Redesigning an antibody Fv against a Mesorhizobium transposase protein

Target sequence: MLLHRWGLPVLVPSPQRYAIHKLIVASRRGPSAGAKREKDLHQARLLTQALEATRRQDDLAFAFMEAWDKGENWRETIRRGLNLFDADTRETVNTILGKSLREIGASPEGFTMRD

Starting Fv sequence: VH: EVQLVESGGGLVQPGGSLRLSCAASGFTFDYFNMNWVRQAPGKGLEWVGEIKNELDGGTTHYAESVKGRFTISRDDSKNSLYLQMNSLKTEDTAVYYCARGGPSLSPSFRLIGALYPWGQGTTVTVSS VL: DIVMTQTPLSLSVTPGQPASISCKSSQSLVDTDGKNKLNWVLQKPGQSPQRLIYEASNRASGVPDRFSGSGSGTDFTLKISRVEAEDVGVYYCMQSLTLKTFGQGTKLEIK

Folding the sequences together gives this model.
Amino acid sequence: MLLHRWGLPVLVPSPQRYAIHKLIVASRRGPSAGAKREKDLHQARLLTQALEATRRQDDLAFAFMEAWDKGENWRETIRRGLNLFDADTRETVNTILGKSLREIGASPEGFTMRD
Amino acid sequence: EVQLVESGGGLVQPGGSLRLSCAASGFTFDYFNMNWVRQAPGKGLEWVGEIKNELDGGTTHYAESVKGRFTISRDDSKNSLYLQMNSLKTEDTAVYYCARGGPSLSPSFRLIGALYPWGQGTTVTVSS
Amino acid sequence: DIVMTQTPLSLSVTPGQPASISCKSSQSLVDTDGKNKLNWVLQKPGQSPQRLIYEASNRASGVPDRFSGSGSGTDFTLKISRVEAEDVGVYYCMQSLTLKTFGQGTKLEIK
Repeated sequence: MLLHRWGLPVLVPSPQRYAIHKLIVASRRGPSAGAKREKDLHQARLLTQALEATRRQDDLAFAFMEAWDKGENWRETIRRGLNLFDADTRETVNTILGKSLREIGASPEGFTMRD
Repeated sequence: EVQLVESGGGLVQPGGSLRLSCAASGFTFDYFNMNWVRQAPGKGLEWVGEIKNELDGGTTHYAESVKGRFTISRDDSKNSLYLQMNSLKTEDTAVYYCARGGPSLSPSFRLIGALYPWGQGTTVTVSS
Repeated sequence: DIVMTQTPLSLSVTPGQPASISCKSSQSLVDTDGKNKLNWVLQKPGQSPQRLIYEASNRASGVPDRFSGSGSGTDFTLKISRVEAEDVGVYYCMQSLTLKTFGQGTKLEIK
């Protein structure tokens, strides 16, 4: 697809891609951006829960897989973002991700290697 | 709700042709490999074939019993799977199910391998 | 071609008693990832097939823990620790290592 000025439609981020994007952005925030980091994490949690509540688990699973496949740097930033959650929130989000992957026939084994 | 609905079954004479359809809803169809499975009256399940999604090359594979006579195709814009059956034989009489296979996966992910979900089936009868 | 052989082909069980179904493949189902590509599928009377067990021993979502799968290589077993009325139907093993092949099915009935 061509860039914006060649008639390319302006893309509105899907909720599932936006949720994953917020984990990555939170993991890249500098030390002085704590409030922005907290906002990013809150948005990621809410979108993840909303996708489960609206039965869009396949969208979440594929967005996660798409980001995971972009390379080790992306995998590392996703892991870091997930680890920024408090323990209860991290468990909730990881449970939703794991269920979403299993629902589409993918094993969650191998990328939930950190607690 | 994830759903698969087959249609196009009917009565056909030996040597004839028939085209089955499977309409998918409630999931992103083009992410998944798709399968046909059949069950002759009073008999067990028999895998008929599969079609991979475009990311996995769009390739088809068939059971030896139908190879050369059956063609599987898909139309991702219509969320539909098709089975074209030519040179039909009486032993092709069965209920035909479509079943969702696994997603396209990179080496980073491991496929569980189950067929899920299944449609309700459509009946094909090949008889003189 | 991988041949899948089930025994017994028919099984009649008193409610609350265990049941066991054997599945043997003509060649090893161990894949390059070290996992057995053996599945169990249940078809209840008048219904479409439904997944039960994948990779020999993992229960699919929603499957009661009275169902268990075991085995490796060429020999696999499905066990039901306490058969209930809702368990009636035909149980199939299916290999997914090379294409897909079903066993003949085992019909489970209640005495």

The target is a transposase IS111A/IS1328/IS1533 N-terminal domain-containing protein from an unclassified Mesorhizobium, possibly shown as a single domain. Its site includes a helical surface bearing F62, F64, M65, W68 and D69, and the stretch from L101 to E109, which passes from a helix into a short strand. All structures and outcomes here are computed predictions, and none comes from a binding measurement.

Binder residues are marked VH or VL, and numbering is sequential along each chain. Each variant is made from and compared with the baseline, the best design so far.

1. Problem: What does VH G26Y + VH R110T do? Solution: Predicted binding is about the same, so the baseline stays. VH position 26, in CDR-H1, makes no steady contact with either residue. In CDR-H3, VH T110 keeps the backbone hydrogen bond to target S107 but loses arginine's salt bridge to target E109, suggesting that this charge pair is dispensable here.

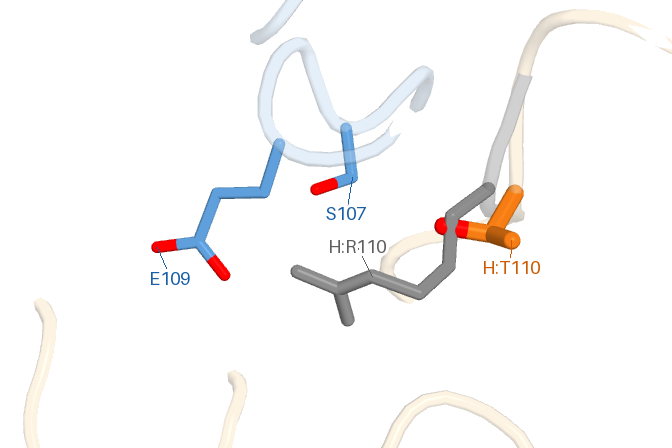
VH R110T is shown with the old side chain in gray, the new one in orange, and target S107 and E109 in blue. Only one of the repeated predictions is pictured each time, with dashes for its possible hydrogen bonds; the text follows the consensus of the predictions, so the two can differ.

2. Problem: How does VH G58Y, in CDR-H2, fare? Solution: The variant is a poorer predicted binder and is dropped. The glycine has no steady target contact, and the tyrosine variant has no reliable pose, so the contacts do not explain the decline.

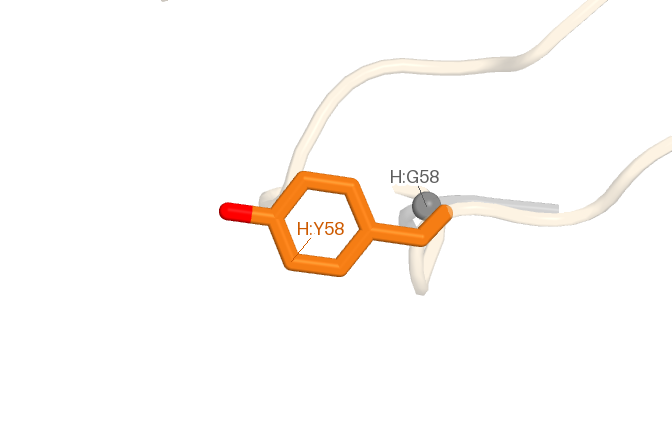
VH G58Y is overlaid on the earlier design's pose, with no target residue near enough to draw.

3. Problem: What follows from VH R110S alone? Solution: The modelled interface deteriorates, and arginine stays. VH R110 bonds to the backbone of target S107 and pairs with target E109, whereas the serine variant cannot be placed with confidence. Losing the salt bridge is unlikely to be the whole reason, since variant 1 tolerates that loss.

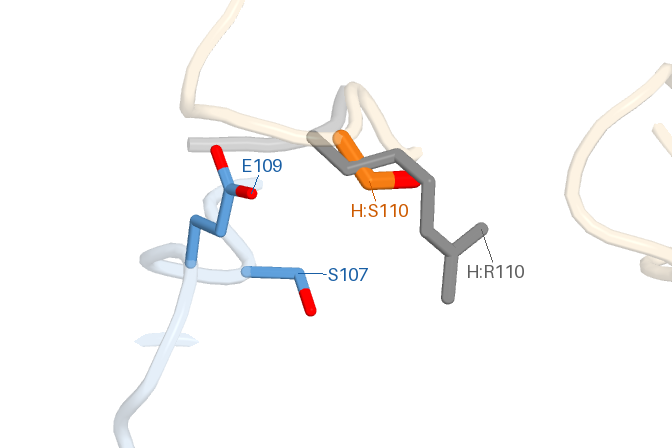
VH R110S appears beside target S107 and E109.

4. Problem: What is the effect of VH G26T + VH F109L? Solution: This is a poorer predicted binder, and neither replacement is kept. VH G26 has no steady contact, but VH F109, in CDR-H3, nestles against target F64, M65, W68 and F111. Leucine may fill this largely aromatic patch less well than a ring does, although the pose is uncertain and the two replacements cannot be separated.

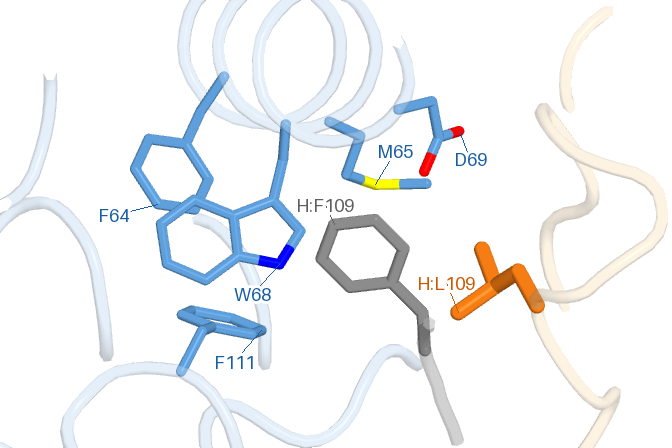
VH F109L is overlaid on the earlier pose among target F64, M65, W68, D69 and F111.

5. Problem: How does the CDR-H3 pair VH S108D + VH G113H compare? Solution: The modelled interface deteriorates, leaving the baseline in place. VH S108 grazes target W68, D69 and R75, and VH G113 grazes target G105. The variant has no dependable pose. Aspartate might be repelled by target D69, or histidine might crowd a space that suits glycine.

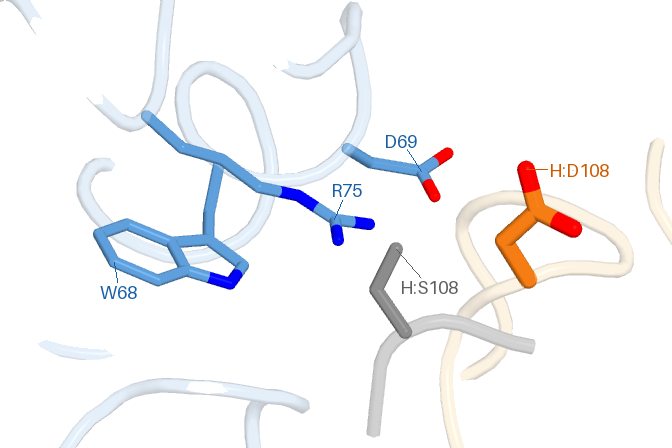
VH S108D is shown with target W68, D69 and R75.

6. Problem: What happens with VH F109L + VH I112Q? Solution: The result is a poorer predicted binder and is set aside. In the baseline, VH F109 meets the aromatic patch, while VH I112 lies against target R102, G105, A106 and S107 and forms a backbone hydrogen bond with that glycine. The variant's placement is unreliable. Both replacements reduce nonpolar surface, a plausible cost, but neither is tested alone.

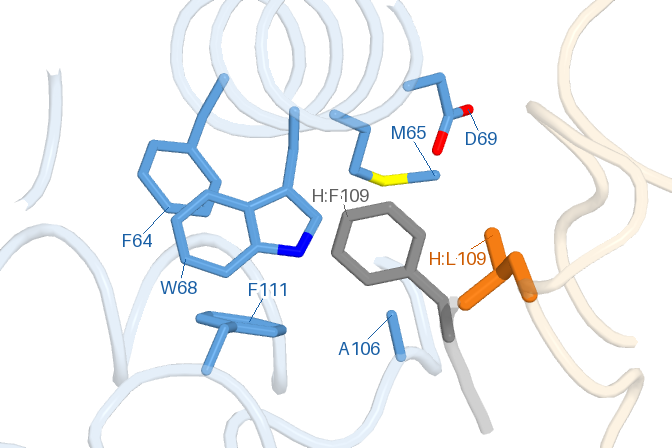
VH F109L is overlaid on the earlier pose near target F64, M65, W68, D69, A106 and F111.

7. Problem: Where does VH G58Y + VL T32S leave the design? Solution: Predicted binding is roughly level, and the pair is not adopted. Neither VH position 58 nor VL position 32, in CDR-L1, touches the target steadily before or after. The serine may offset the decline seen in variant 2, but no contact shows how.

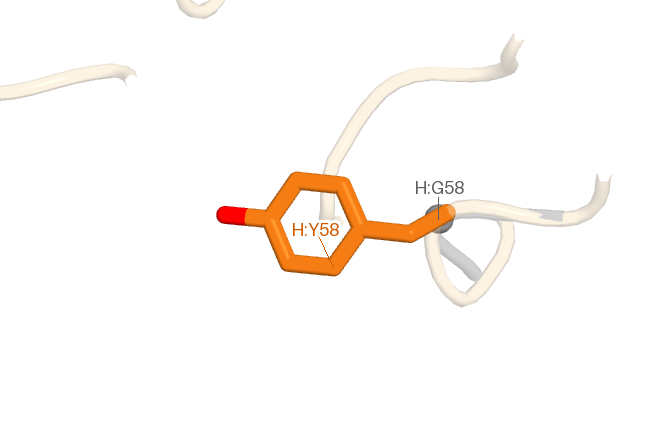
VH G58Y is shown with the old binder overlaid on the new pose and no target residue within drawing range.

8. Problem: What does VH P103S, in CDR-H3, bring? Solution: The modelled interface deteriorates, so proline remains. Its ring rests on target I104 and G105, while the serine variant finds no convincing pose. Proline probably supplies both nonpolar contact and loop stiffness that serine lacks.

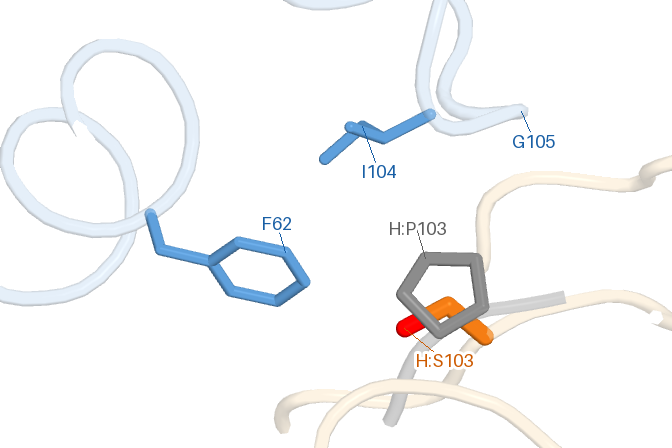
VH P103S is overlaid on the earlier pose beside target F62, I104 and G105.

9. Problem: How does VH R100Y + VH R110K, both in CDR-H3, perform? Solution: Predicted binding hardly changes, and the baseline stands. VH R100 only brushes target E103 and I104, whereas tyrosine leans on target I104 and hydrogen-bonds to its backbone. VH K110 retains the backbone bond to target S107 but, despite its positive charge, loses the salt bridge to target E109. The gain and loss may cancel, or both may matter little.

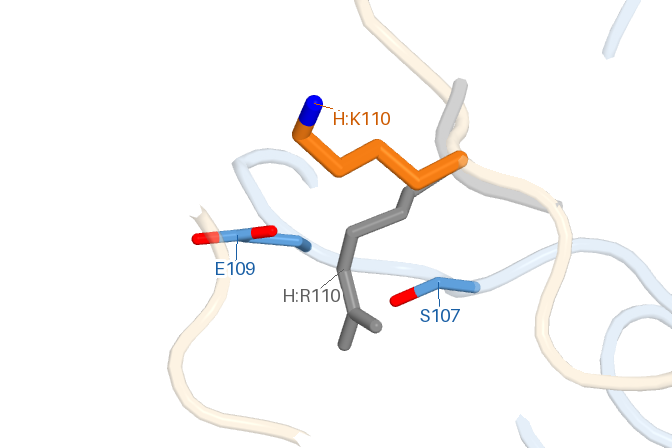
VH R110K is drawn with target S107 and E109.

10. Problem: What comes of VH R110Y + VH L111P? Solution: The variant is a poorer predicted binder and is discarded. In the baseline, VH R110 engages target S107 and E109, and VH L111 skims target G105. No trustworthy pose emerges afterwards. Proline could distort the backbone between two residues that hydrogen-bond to the target, though tyrosine could also be responsible.

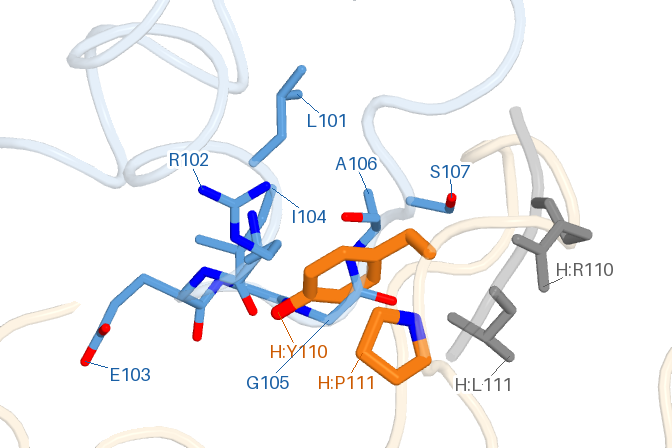
VH R110Y + VH L111P is overlaid on the earlier pose along target L101 to S107.

11. Problem: What is the result of VH D56S + VL D33K? Solution: The modelled interface improves, and this variant becomes the baseline. Neither position, in CDR-H2 and CDR-L1 respectively, has a steady contact before or after, but VH L105 gains packing against target A106. Removing two negative charges and adding a positive one may suit a site containing target D69 and E109. Neither replacement can be credited separately.

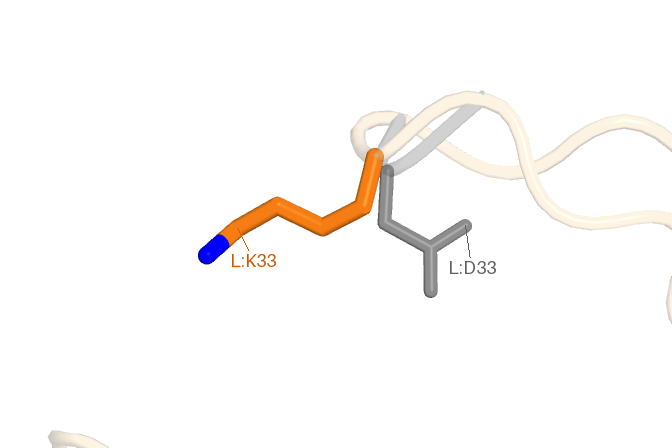
VL D33K is shown with the old binder overlaid on the new pose and no target residue close enough to draw.

12. Problem: How does VH Y31K, in CDR-H1, fare? Solution: It gives a better predicted binder and is carried forward. The tyrosine touches target F62 in the starting design but has no steady contact in the baseline. Lysine packs against that ring, plausibly through its long hydrocarbon stem. Elsewhere, VH S108 gains a backbone hydrogen bond with target E109, VL K33 takes over from VL K35 in a salt bridge to that glutamate, and VH L105 loses target A106. The benefit may therefore lie partly in these wider shifts.

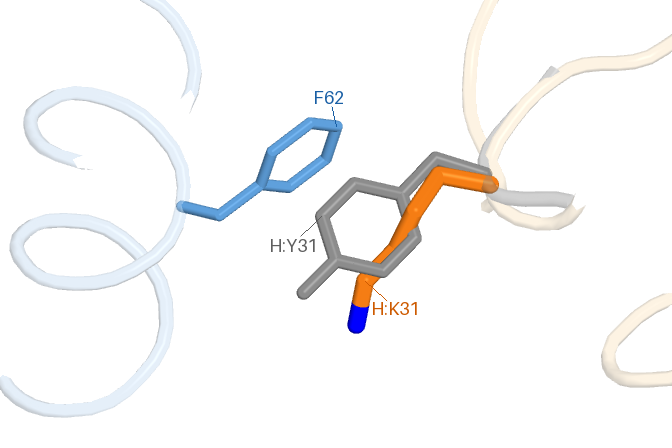
VH Y31K appears beside target F62, with the old binder overlaid on the new pose.

13. Problem: What does VH P107K, in CDR-H3, do? Solution: The modelled interface deteriorates, and proline is retained. It lightly touches target E109, while lysine finds no steady partner. Target E109 also loses its backbone bond with VH S108 and its salt bridge with VL K33. A new hydrogen bond from VH S108 to target D69 and packing of VL Y54 on target R102 apparently do not compensate. Proline may hold the loop in a useful shape.

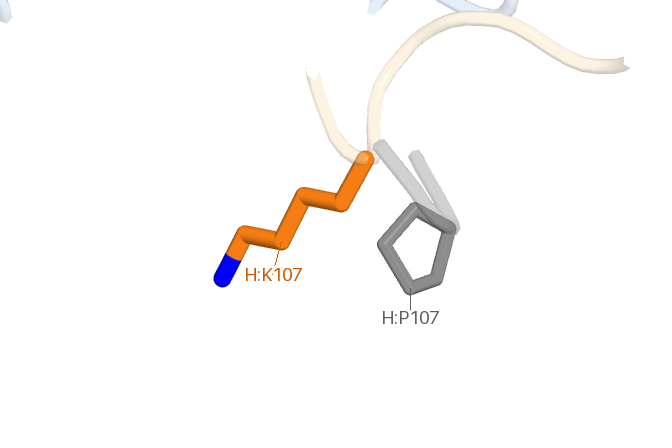
VH P107K is shown with the old binder overlaid on the new pose and no target residue near enough to include.

14. Problem: What follows from VH A114I + VL T32S? Solution: The variant is a better predicted binder, and both replacements join the baseline. Neither the CDR-H3 position nor the CDR-L1 position contacts the target steadily, before or after. The contacts leave the gain unexplained, and each replacement's share is unknown.

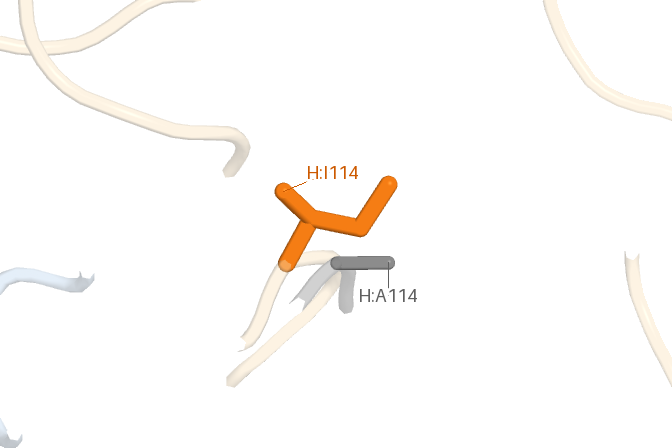
VH A114I is shown with no target residue within drawing range.

15. Problem: How does VH S104I + VH L105I, in CDR-H3, compare? Solution: It is a poorer predicted binder and is not kept. VH position 104 exchanges a faint touch on target M65 for packing on target F62, and VH position 105 shifts from target M65 to A106. VH P103, VH S106 and VH F109 gain packing on target G105, D69 and L101, respectively. Reduced contact with target M65 may outweigh these additions, or the beta-branched isoleucines may strain the loop.

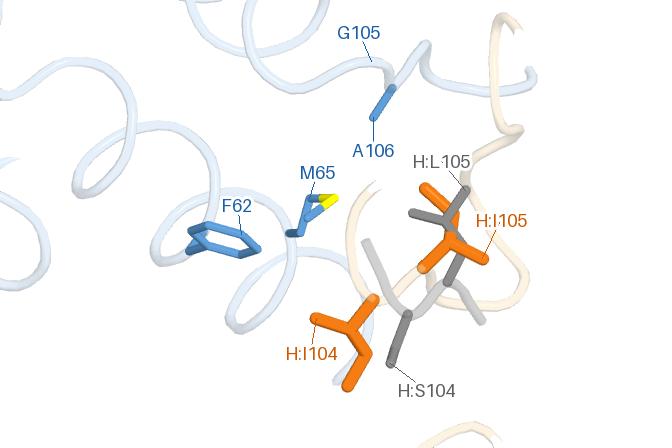
VH S104I + VH L105I is drawn with target F62, M65, G105 and A106.

The best design overall is variant 14, carrying VH Y31K + VH D56S + VH A114I + VL T32S + VL D33K. It is a far better predicted binder than the starting Fv, although confidence in its modelled interface is moderate.

Final Fv sequence: VH: EVQLVESGGGLVQPGGSLRLSCAASGFTFDKFNMNWVRQAPGKGLEWVGEIKNELSGGTTHYAESVKGRFTISRDDSKNSLYLQMNSLKTEDTAVYYCARGGPSLSPSFRLIGILYPWGQGTTVTVSS VL: DIVMTQTPLSLSVTPGQPASISCKSSQSLVDSKGKNKLNWVLQKPGQSPQRLIYEASNRASGVPDRFSGSGSGTDFTLKISRVEAEDVGVYYCMQSLTLKTFGQGTKLEIK

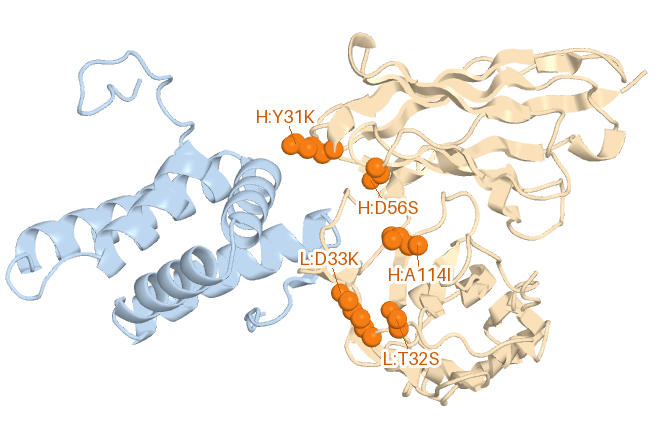
The whole final complex shows the target in pale blue, the binder in pale orange, and side chains that differ from the start as orange spheres.

Against this target, the predictions favor an interface carried mainly by CDR-H3. Its nonpolar contacts come from aromatic VH F109 against target F64, M65 and W68, aliphatic VH L105 on target M65, VH I112 along target R102 and G105 to S107, and rigid VH P103 on target F62 and I104. From CDR-H1, long-chained VH K31 and aromatic VH F32 also cover target F62.

The favored polar contacts include backbone hydrogen bonds from VH S108, VH R110 and VH I112 to target E109, S107 and G105, respectively. A small hydroxyl side chain, VH S106, meets target D69, while positively charged VH R100 and VL K33 pair with target D58 and E109.

The predictions argue for keeping VH P103 and VH P107 and avoiding serine at VH position 110. Less certainly, because the replacements come in pairs, they discourage shrinking VH F109, making VH I112 polar, or placing an acid at VH position 108, proline at VH position 111, or isoleucines at VH positions 104 and 105. Overall, they favor preserving the contacting core of CDR-H3 and adjusting its surroundings, including a shift toward positive charge.